# An antibody Fv against a toprim domain-containing protein

The starting design was an antibody Fv modelled with loops from both its heavy chain (HC) and light chain (LC) resting on a toprim domain-containing protein from Sphingomonadales. All structures, and all judgments of how a mutation affected binding, came from computation rather than experiment.

Starting design: VH: QVQLQQPGAELVKPGASVKLSCKASGYTYTHYSMNWVKQRPGQGLEWIGNIWNDDGQANYNERFKSKATLTVDTSSSTAYMQLSSLTSDDSAVYYCARSDYFDSDEYYWGQGTLVTVSA VL: EIVMTQAAPSVPVTPGESVSISCRSSKSLLLTPGYTDLYWFLQRPGQSPQLLIYRASTRASGVPDRFSGSGSGTAFTLRISRVEAEDVGVYYCLQTRSPRNTFGAGTKLELK

Target, possibly one domain of the protein: MFSPAEGRLGLAEGIESAMSAYALTGIPTWATLGNERFGLVAIPESVSDLHLFVDHDSGGDPAAERGRDSYLREGRLIQVRRPNSRGTDWNDELQSWLRRKACR

Co-folded model of the target and the binder:
């Protein structure tokens, strides 16, 4: 089980997206295993810097809002991150980043 | 290459406000924060705050929370910092600096704007 | 708040010699393996700061290999071998481990 890195944690919908967000950022990232579970998965009280890695699509915006509403607590920052291009997920973002790095 | 354009100087009166701009040009990837940094003559760098371009969230140094307001206009690739209730202590060079969310080696600085608060 | 301490406000050096500049953080800057949120910048006289080192030990593009960074979670060192005149300026560490970033006070490198 991966622990939050000193109060920082990511949250993504699927395992692939969680792994991709981790690879891109180094932020430990949990998977909700379902869009509607954004806002339902329990987040430890020790998490003061929460990153919501949502897909850039019609499902991602409601998930971000649920997460902001449900996970709000005193002393916690909630940051929402979307892949660059509409219609993409975090694995797409990782692949794009890897292609850019390979060209160097 | 990313370039950050700031006005060279602003002369303002005590008690007034000023809005500083930072326009990005060149190729810019979309996942970044714009940082604002204060430097008084002969002094070190003070981090004021940053604003993320994708969700508009701003983070502030507590000492600047009532002094600075950060905004971004993504359509024009321009970040803004408004400084309010100016005093002589606000006279400084103010830099913008762009940091990338994924690529830690993507950290670029503007030329700075010299703000002089004088009666 | 994470406090960044650069204990030496200035360091005199003779051209051609090596120097080390220290920076300490009040909390660990290690996020996960390979991700330490520590930067080094150089500000030459009359110029904007420029990036030298990111992730504590990785040189930015175009930075000469005589610059190297090292460190563990709270203690960091910037080493400059064979110091040149163009290395004169103020060196700052910056932590980004917290959403509220913090600079060290700076260490001025002076040639004797």
């Amino acid at each position: 089980m991966f622990s939050p890195a000193e109060g920082r944690l990511g949250l993504a919908e699927g395992i692939e997206s969680a792994m991709s967000a981790y690879a891109l950022t180094g932020i430990p990232t949990w998977a909700t295993l379902g869009n509607e579970r954004f806002g339902l998965v329990a987040i430890p009280e020790s998490v003061s810097d929460l990153h919501l890695f949502v897909d850039h699509d019609s499902g991602g915006d409601p998930a971000a809002e649920r997460g902001r509403d449900s996970y709000l607590r005193e002393g916690r920052l909630i940051q929402v991150r979307r892949p660059n291009s509409r219609g993409t997920d975090w694995n797409d973002e990782l692949q794009s980043w890897l292609r850019r790095k390979a060209c160097r | 290459q990313v370039q950050l354009q700031q006005p060279g100087a602003e002369l303002v009166k005590p008690g007034a406000s000023v809005k500083l701009s930072c326009k990005a040009s060149g190729y810019t990837y979309t996942h970044y924060s714009m940082n604002w940094v204060k430097q008084r003559p002969g002094q070190g760098l003070e981090w004021i705050g940053n604003i993320w371009n994708d969700d508009g969230q701003a983070n502030y140094n507590e000492r600047f929370k009532s002094k600075a307001t950060l905004t971004v206009d993504t359509s024009s690739s321009t970040a803004y910092m408004q400084l309010s209730s100016l005093t002589s202590d606000d006279s400084a060079v103010y830099y913008c600096a762009r940091s990338d969310y994924f690529d830690s080696d993507e950290y670029y600085w503007g030329q700075g704007t010299l703000v002089t608060v004088s009666a | 708040e994470i406090v960044m301490t650069q204990a030496a406000p200035s360091v005199p050096v003779t051209p051609g010699e090596s120097v080390s500049i220290s920076c300490r953080s009040s909390k660990s800057l290690l996020l996960t393996p390979g991700y330490t949120d520590l930067y080094w910048f150089l500000q030459r006289p009359g110029q904007s700061p420029q990036l030298l080192i990111y992730r504590a030990s990785t040189r930015a593009s175009g930075v000469p290999d005589r610059f190297s960074g090292s460190g563990s979670g709270t203690a960091f060192t910037l080493r400059i071998s064979r110091v040149e005149a163009e290395d004169v300026g103020v060196y700052y560490c910056l932590q980004t481990r917290s959403p509220r970033n913090t600079f060290g006070a700076g260490t001025k490198l002076e040639l004797k």

Numbering runs sequentially along each chain. Antibody residues carry HC or LC, and residues without a chain label belong to the target.

In CDR-H3, HC Y101 lay against T25, H51, F53 and R81, and HC F102 against the helical residues L24, T25, W90 and E93. CDR-H1 met the loop around N84, while CDR-H2 faced the Q79–R81 strand. CDR-L1 covered the surface around G26, and CDR-L3 reached A5, E6 and R8.

## The light-chain loops

Step 1, LC P33I + LC R97W, greatly reduced predicted binding. LC P33 had only grazed Y22, but LC R97 had hydrogen-bonded to the backbone of A5 and E6. Tryptophan may have been unable to replace those bonds, although the variant could not be placed reliably and neither mutation was tested alone.

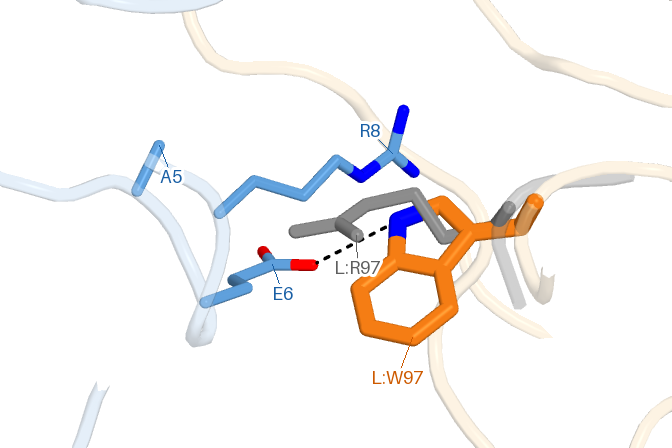
LC R97W near A5, E6 and R8, with the old side chain gray, the new one orange and target residues blue. The close-ups each come from a single predicted structure, whose polar contacts are dashed; the text counts only contacts that most of the models share.

Step 2, LC L31N + LC T32A + LC R97D + LC S98E, was strongly disfavored by the calculation. LC L31 had rested on A5, R8, G26 and I27, LC T32 had hydrogen-bonded to the G26 backbone, and LC S98 had brushed R8. The mutations removed a hydrophobic side chain and a bonding hydroxyl, and put an acid where LC R97 had met the acidic E6. Any of these could have mattered, and no dependable model of the complex emerged.

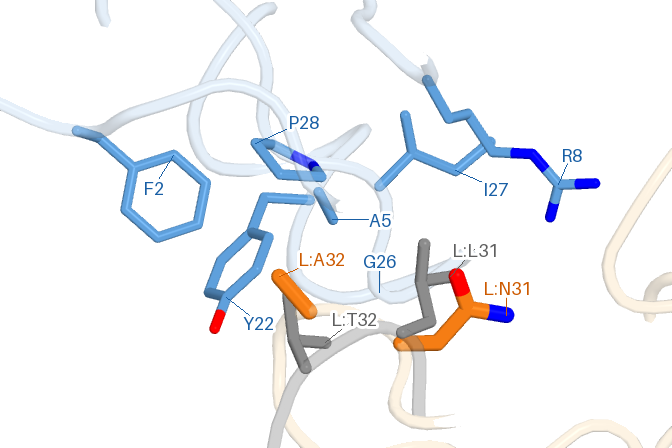
LC L31N and LC T32A near R8, Y22, G26 and I27, with the variant laid onto the earlier design's pose.

## CDR-H2 and CDR-L1

In step 3, HC D54N + LC T32S improved predicted binding, and both were carried forward. HC N54 exchanged a salt bridge with R81 for hydrogen bonds to R81 and the V80 backbone, which an amide can donate to and a carboxylate cannot. LC S32 kept the G26 hydrogen bond and Y22 contact but left P28. The gain cannot be assigned to either mutation alone.

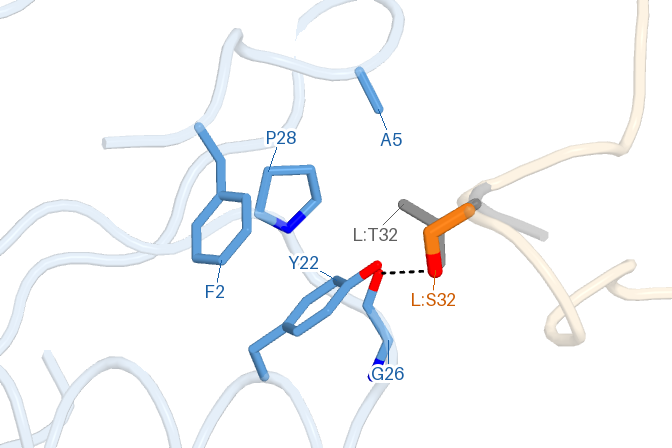
LC T32S beside Y22, G26 and P28.

Computed binding went down in step 4, HC D55E. In the best design so far, HC D55 formed a salt bridge with R68. The longer glutamate paired with R82 instead and leaned on V80, suggesting that the placement of the charge mattered.

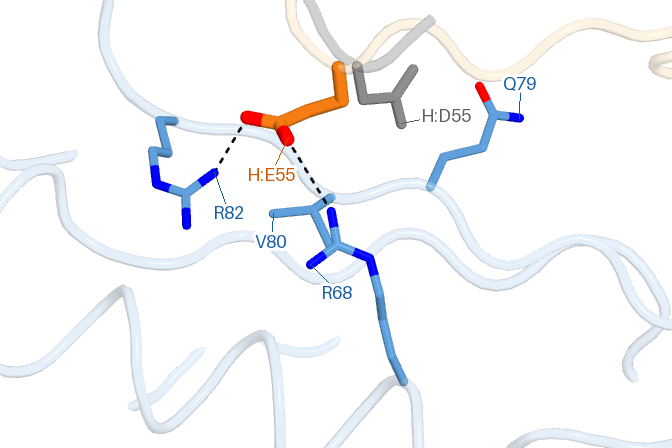
HC D55E with R68, Q79, V80 and R82.

Step 5, HC D55S, was far inferior by the score. Serine cannot form the R68 salt bridge, and the variant's placement was uncertain. Together with step 4, this suggested a preference for a short, acidic side chain.

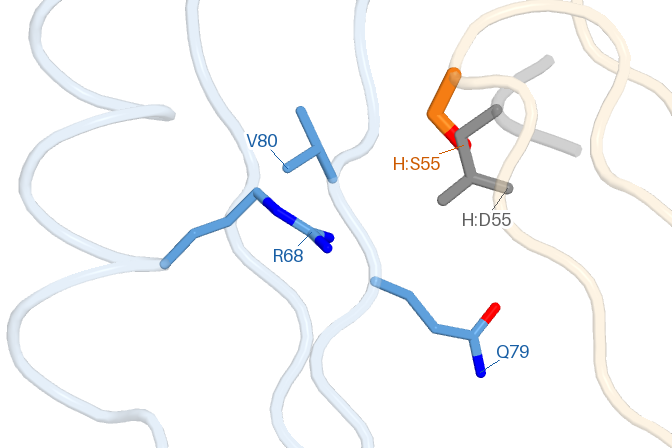
HC D55S with R68, Q79 and V80.

The variant in step 6, LC S32T + LC Y35N, was predicted to bind more weakly. LC Y35 had covered T25 and G26 and hydrogen-bonded to the A23 backbone, whereas asparagine made no lasting contact. LC T32 touched G26 without the hydrogen bond. Losing the ring is a plausible cause, though it was not isolated.

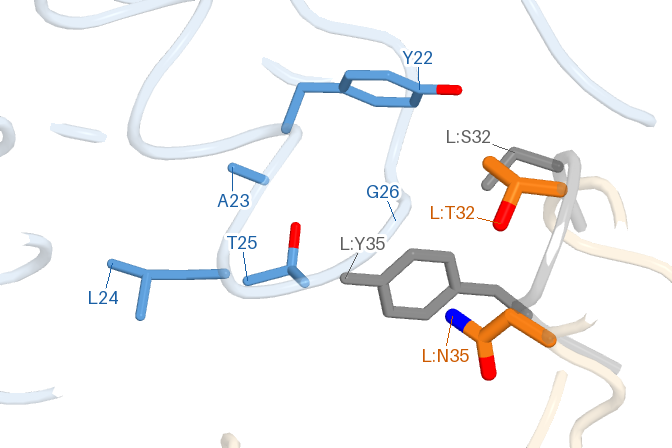
LC Y35N and LC S32T along Y22 to G26.

Step 7, HC W52Q, reduced predicted binding. Tryptophan had lain against R81 and hydrogen-bonded to Q79, while glutamine merely skimmed V80. Neighboring residues gained contacts with R82, but these apparently did not make up for a broad ring against arginine.

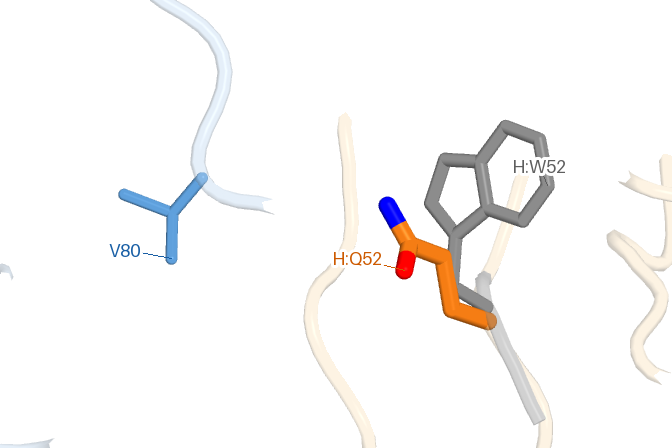
HC W52Q near V80, with the old binder laid onto the new pose.

The calculation disfavored step 8, LC L31V. Leucine had packed against G26, I27 and P28. Valine, also hydrophobic but shorter, hardly reached them, so side-chain length probably mattered here.

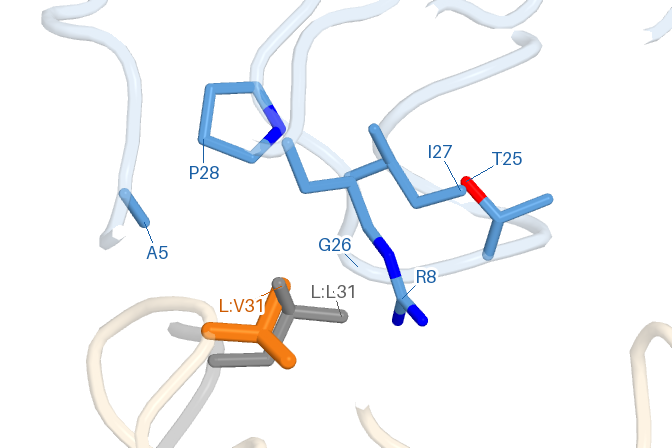
LC L31V facing G26, I27 and P28.

## The helical face around E93

Computed binding went up in step 9, HC F102Y, which was kept. The ring still met L24, T25, W90 and E93, and now also touched W97, while the added hydroxyl hydrogen-bonded to E93. Tyrosine seemed to suit a largely hydrophobic site with a carboxylate at its edge.

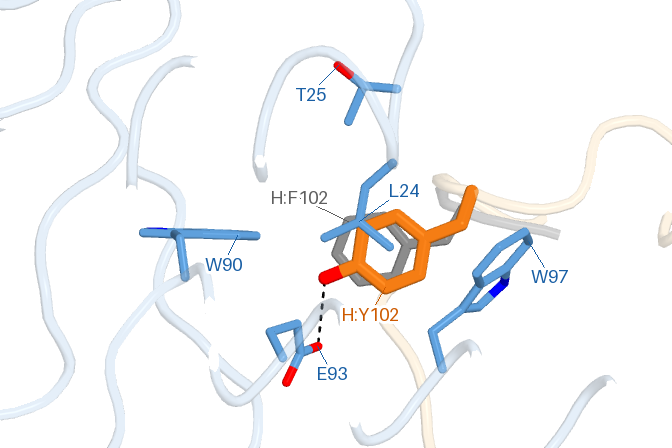
HC F102Y among L24, T25, W90, E93 and W97.

Step 10, HC Y29S, was superior by the score and gave the best design so far. Tyrosine had by then retained only its packing against R100, and serine made no persistent contact. The contacts do not explain the gain.

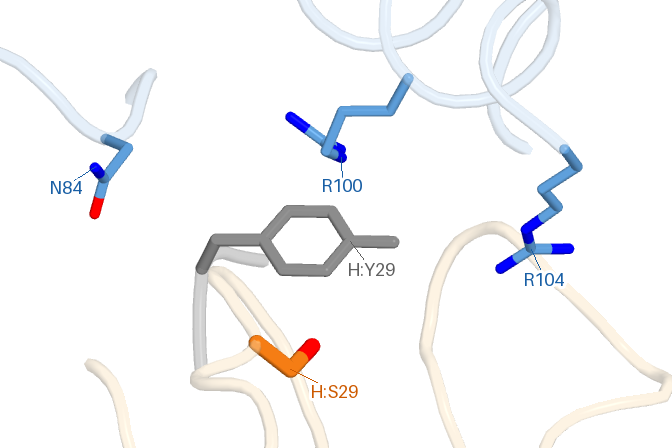
HC Y29S near N84, R100 and R104.

## The Q79–R81 strand

With HC W52Y in step 11, predicted binding was reduced. Tyrosine preserved the packing against R81 but lost the Q79 hydrogen bond. As glutamine had also fallen short, the site appeared to prefer the indole's combination of size and hydrogen-bond geometry.

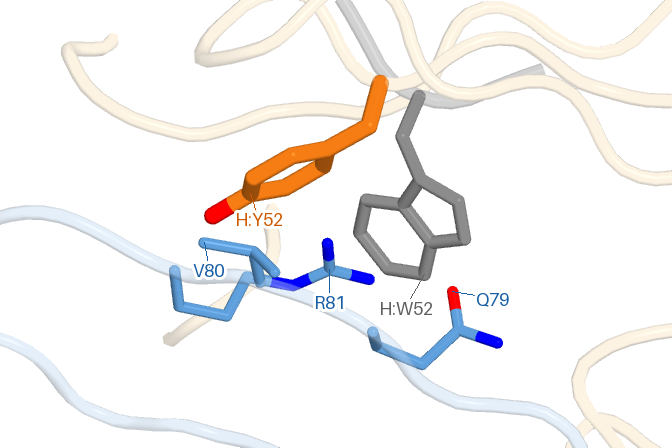
HC W52Y beside Q79, V80 and R81.

Step 12, HC N54Y, left predicted binding essentially unchanged and was not kept. By now HC N54 made only glancing contact with V80, R81 and R82, and tyrosine likewise just grazed V80. Such loose contact may explain why a much larger residue was tolerated.

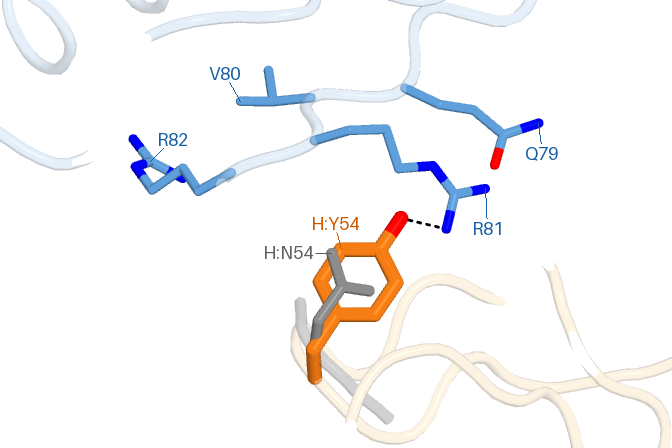
HC N54Y alongside Q79 to R82.

## CDR-H3 and the flanking loops

Step 13, the reversion HC Y102F, sent computed binding sharply down. Phenylalanine still met L24, T25 and W90 but lost E93 and W97. This supported the inference from step 9 that the hydroxyl helped anchor the ring.

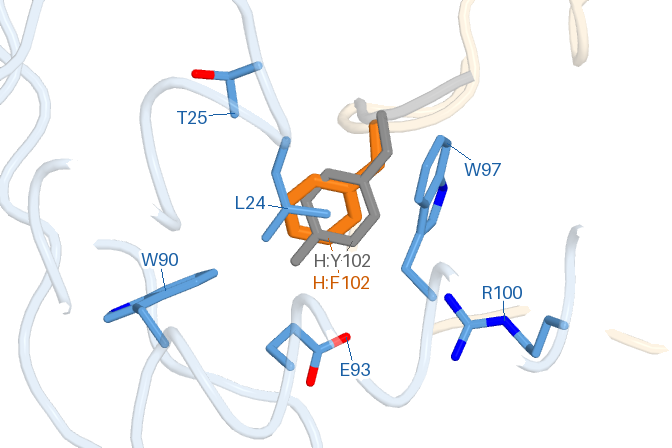
HC Y102F with L24, T25, W90, E93, W97 and R100.

Step 14, HC T30N + LC L31Y, was inferior by the score. HC N30 added a hydrogen bond to N84. LC Y31 kept contact with R8, G26 and I27 and bonded to the T25 backbone, but left P28, while LC S32 came away from Y22. The lost packing may have outweighed the new bonds, though either mutation could have been responsible.

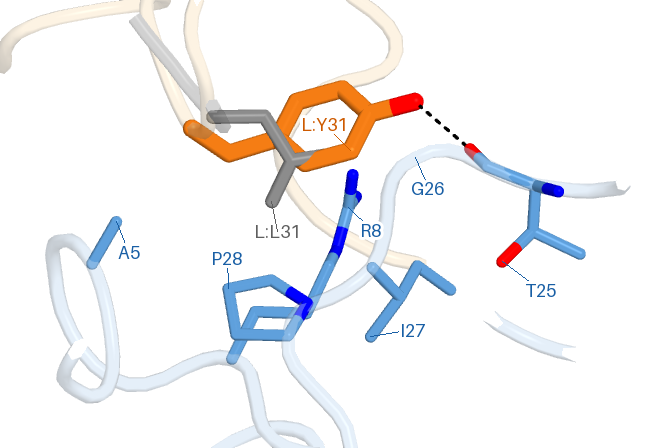
LC L31Y near R8, T25, G26, I27 and P28.

In step 15, HC H31N + HC Y101F + LC Y35F + LC N101Y was predicted to bind more tightly, and all four were kept. HC N31 retained the hydrogen bond to the R82 backbone but left P83. HC F101 gave up a hydrogen bond to H51 while preserving its packing against T25, I27, H51, F53 and R81. LC F35 stayed over T25 and G26 and added L24, and LC position 101 had no stable contact before or after. Nearby, HC T30 gained hydrogen bonds to R82 and N84. Both lost hydroxyls seemed dispensable in this combination, but no single mutation can take the credit.

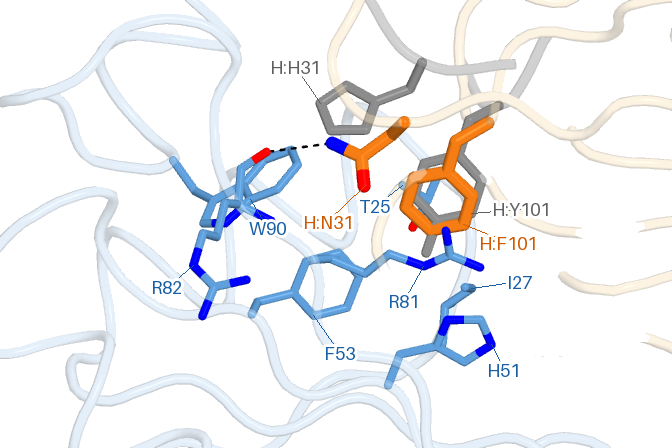
HC Y101F and HC H31N with T25, I27, H51, F53, R81 and R82.

Step 16 applied HC Y102F to this new background and was strongly disfavored by the calculation. Tyrosine had now been hydrogen-bonding to both E93 and R100. Phenylalanine lost those bonds and the packing against E93 and W97, and a new salt bridge between HC D105 and K101 evidently did not compensate.

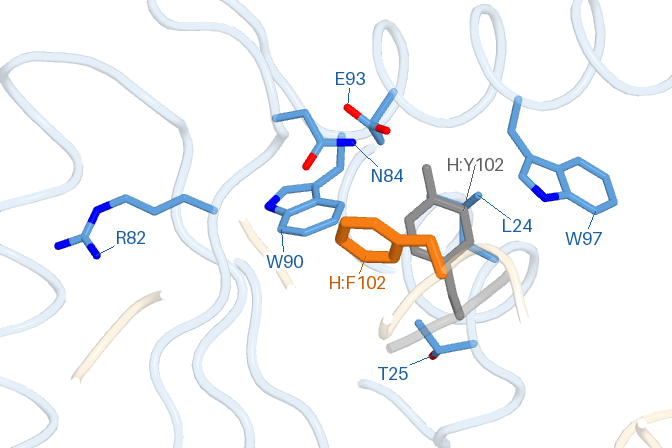
HC Y102F with L24, T25, W90, E93 and W97.

## The interface as a whole

The best design overall came from step 15 and was far superior to the start by the score. It carried HC Y29S + HC H31N + HC D54N + HC Y101F + HC F102Y + LC T32S + LC Y35F + LC N101Y.

Final design: VH: QVQLQQPGAELVKPGASVKLSCKASGYTSTNYSMNWVKQRPGQGLEWIGNIWNNDGQANYNERFKSKATLTVDTSSSTAYMQLSSLTSDDSAVYYCARSDFYDSDEYYWGQGTLVTVSA VL: EIVMTQAAPSVPVTPGESVSISCRSSKSLLLSPGFTDLYWFLQRPGQSPQLLIYRASTRASGVPDRFSGSGSGTAFTLRISRVEAEDVGVYYCLQTRSPRYTFGAGTKLELK

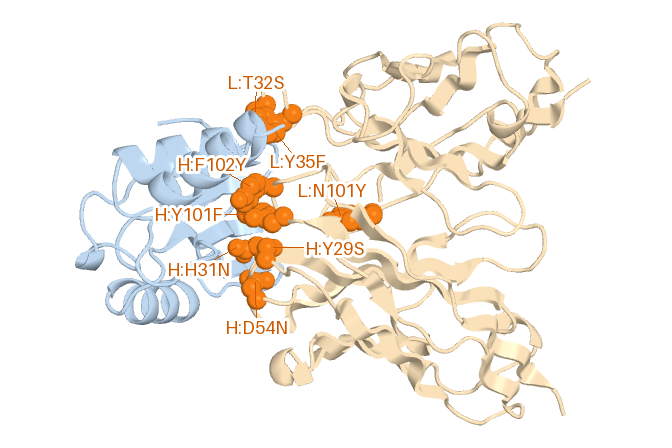
The final complex, with the target pale blue, the binder pale orange and side chains that differ from the start as orange spheres.

In this confidently modelled interface, the predictions most clearly favored tyrosine at HC 102, with its ring against L24, T25, W90 and W97 and its hydroxyl available to E93 and R100. They also favored tryptophan at HC 52 over Q79 and R81, and leucine at LC 31 over G26 and I27. Aspartate was preferred at HC 55, although it had no steady contact in the final model.

Phenylalanine served at HC 101 and LC 35, where rings covered the surface around T25. Small polar residues at HC 30, HC 31, HC 54 and LC 32 hydrogen-bonded to target backbone, though the evidence for these choices was less direct and HC 54 also tolerated tyrosine. Salt bridges from HC D103 to K101, HC D105 to R104, LC D37 to R8 and LC K27 to E6 were modelled but never tested.

The predictions argued against removing the HC Y102 hydroxyl, putting a smaller residue in place of HC W52, shortening LC L31, and lengthening or neutralizing HC D55. Combinations that replaced LC R97 or removed the ring at LC 35 were also disfavored.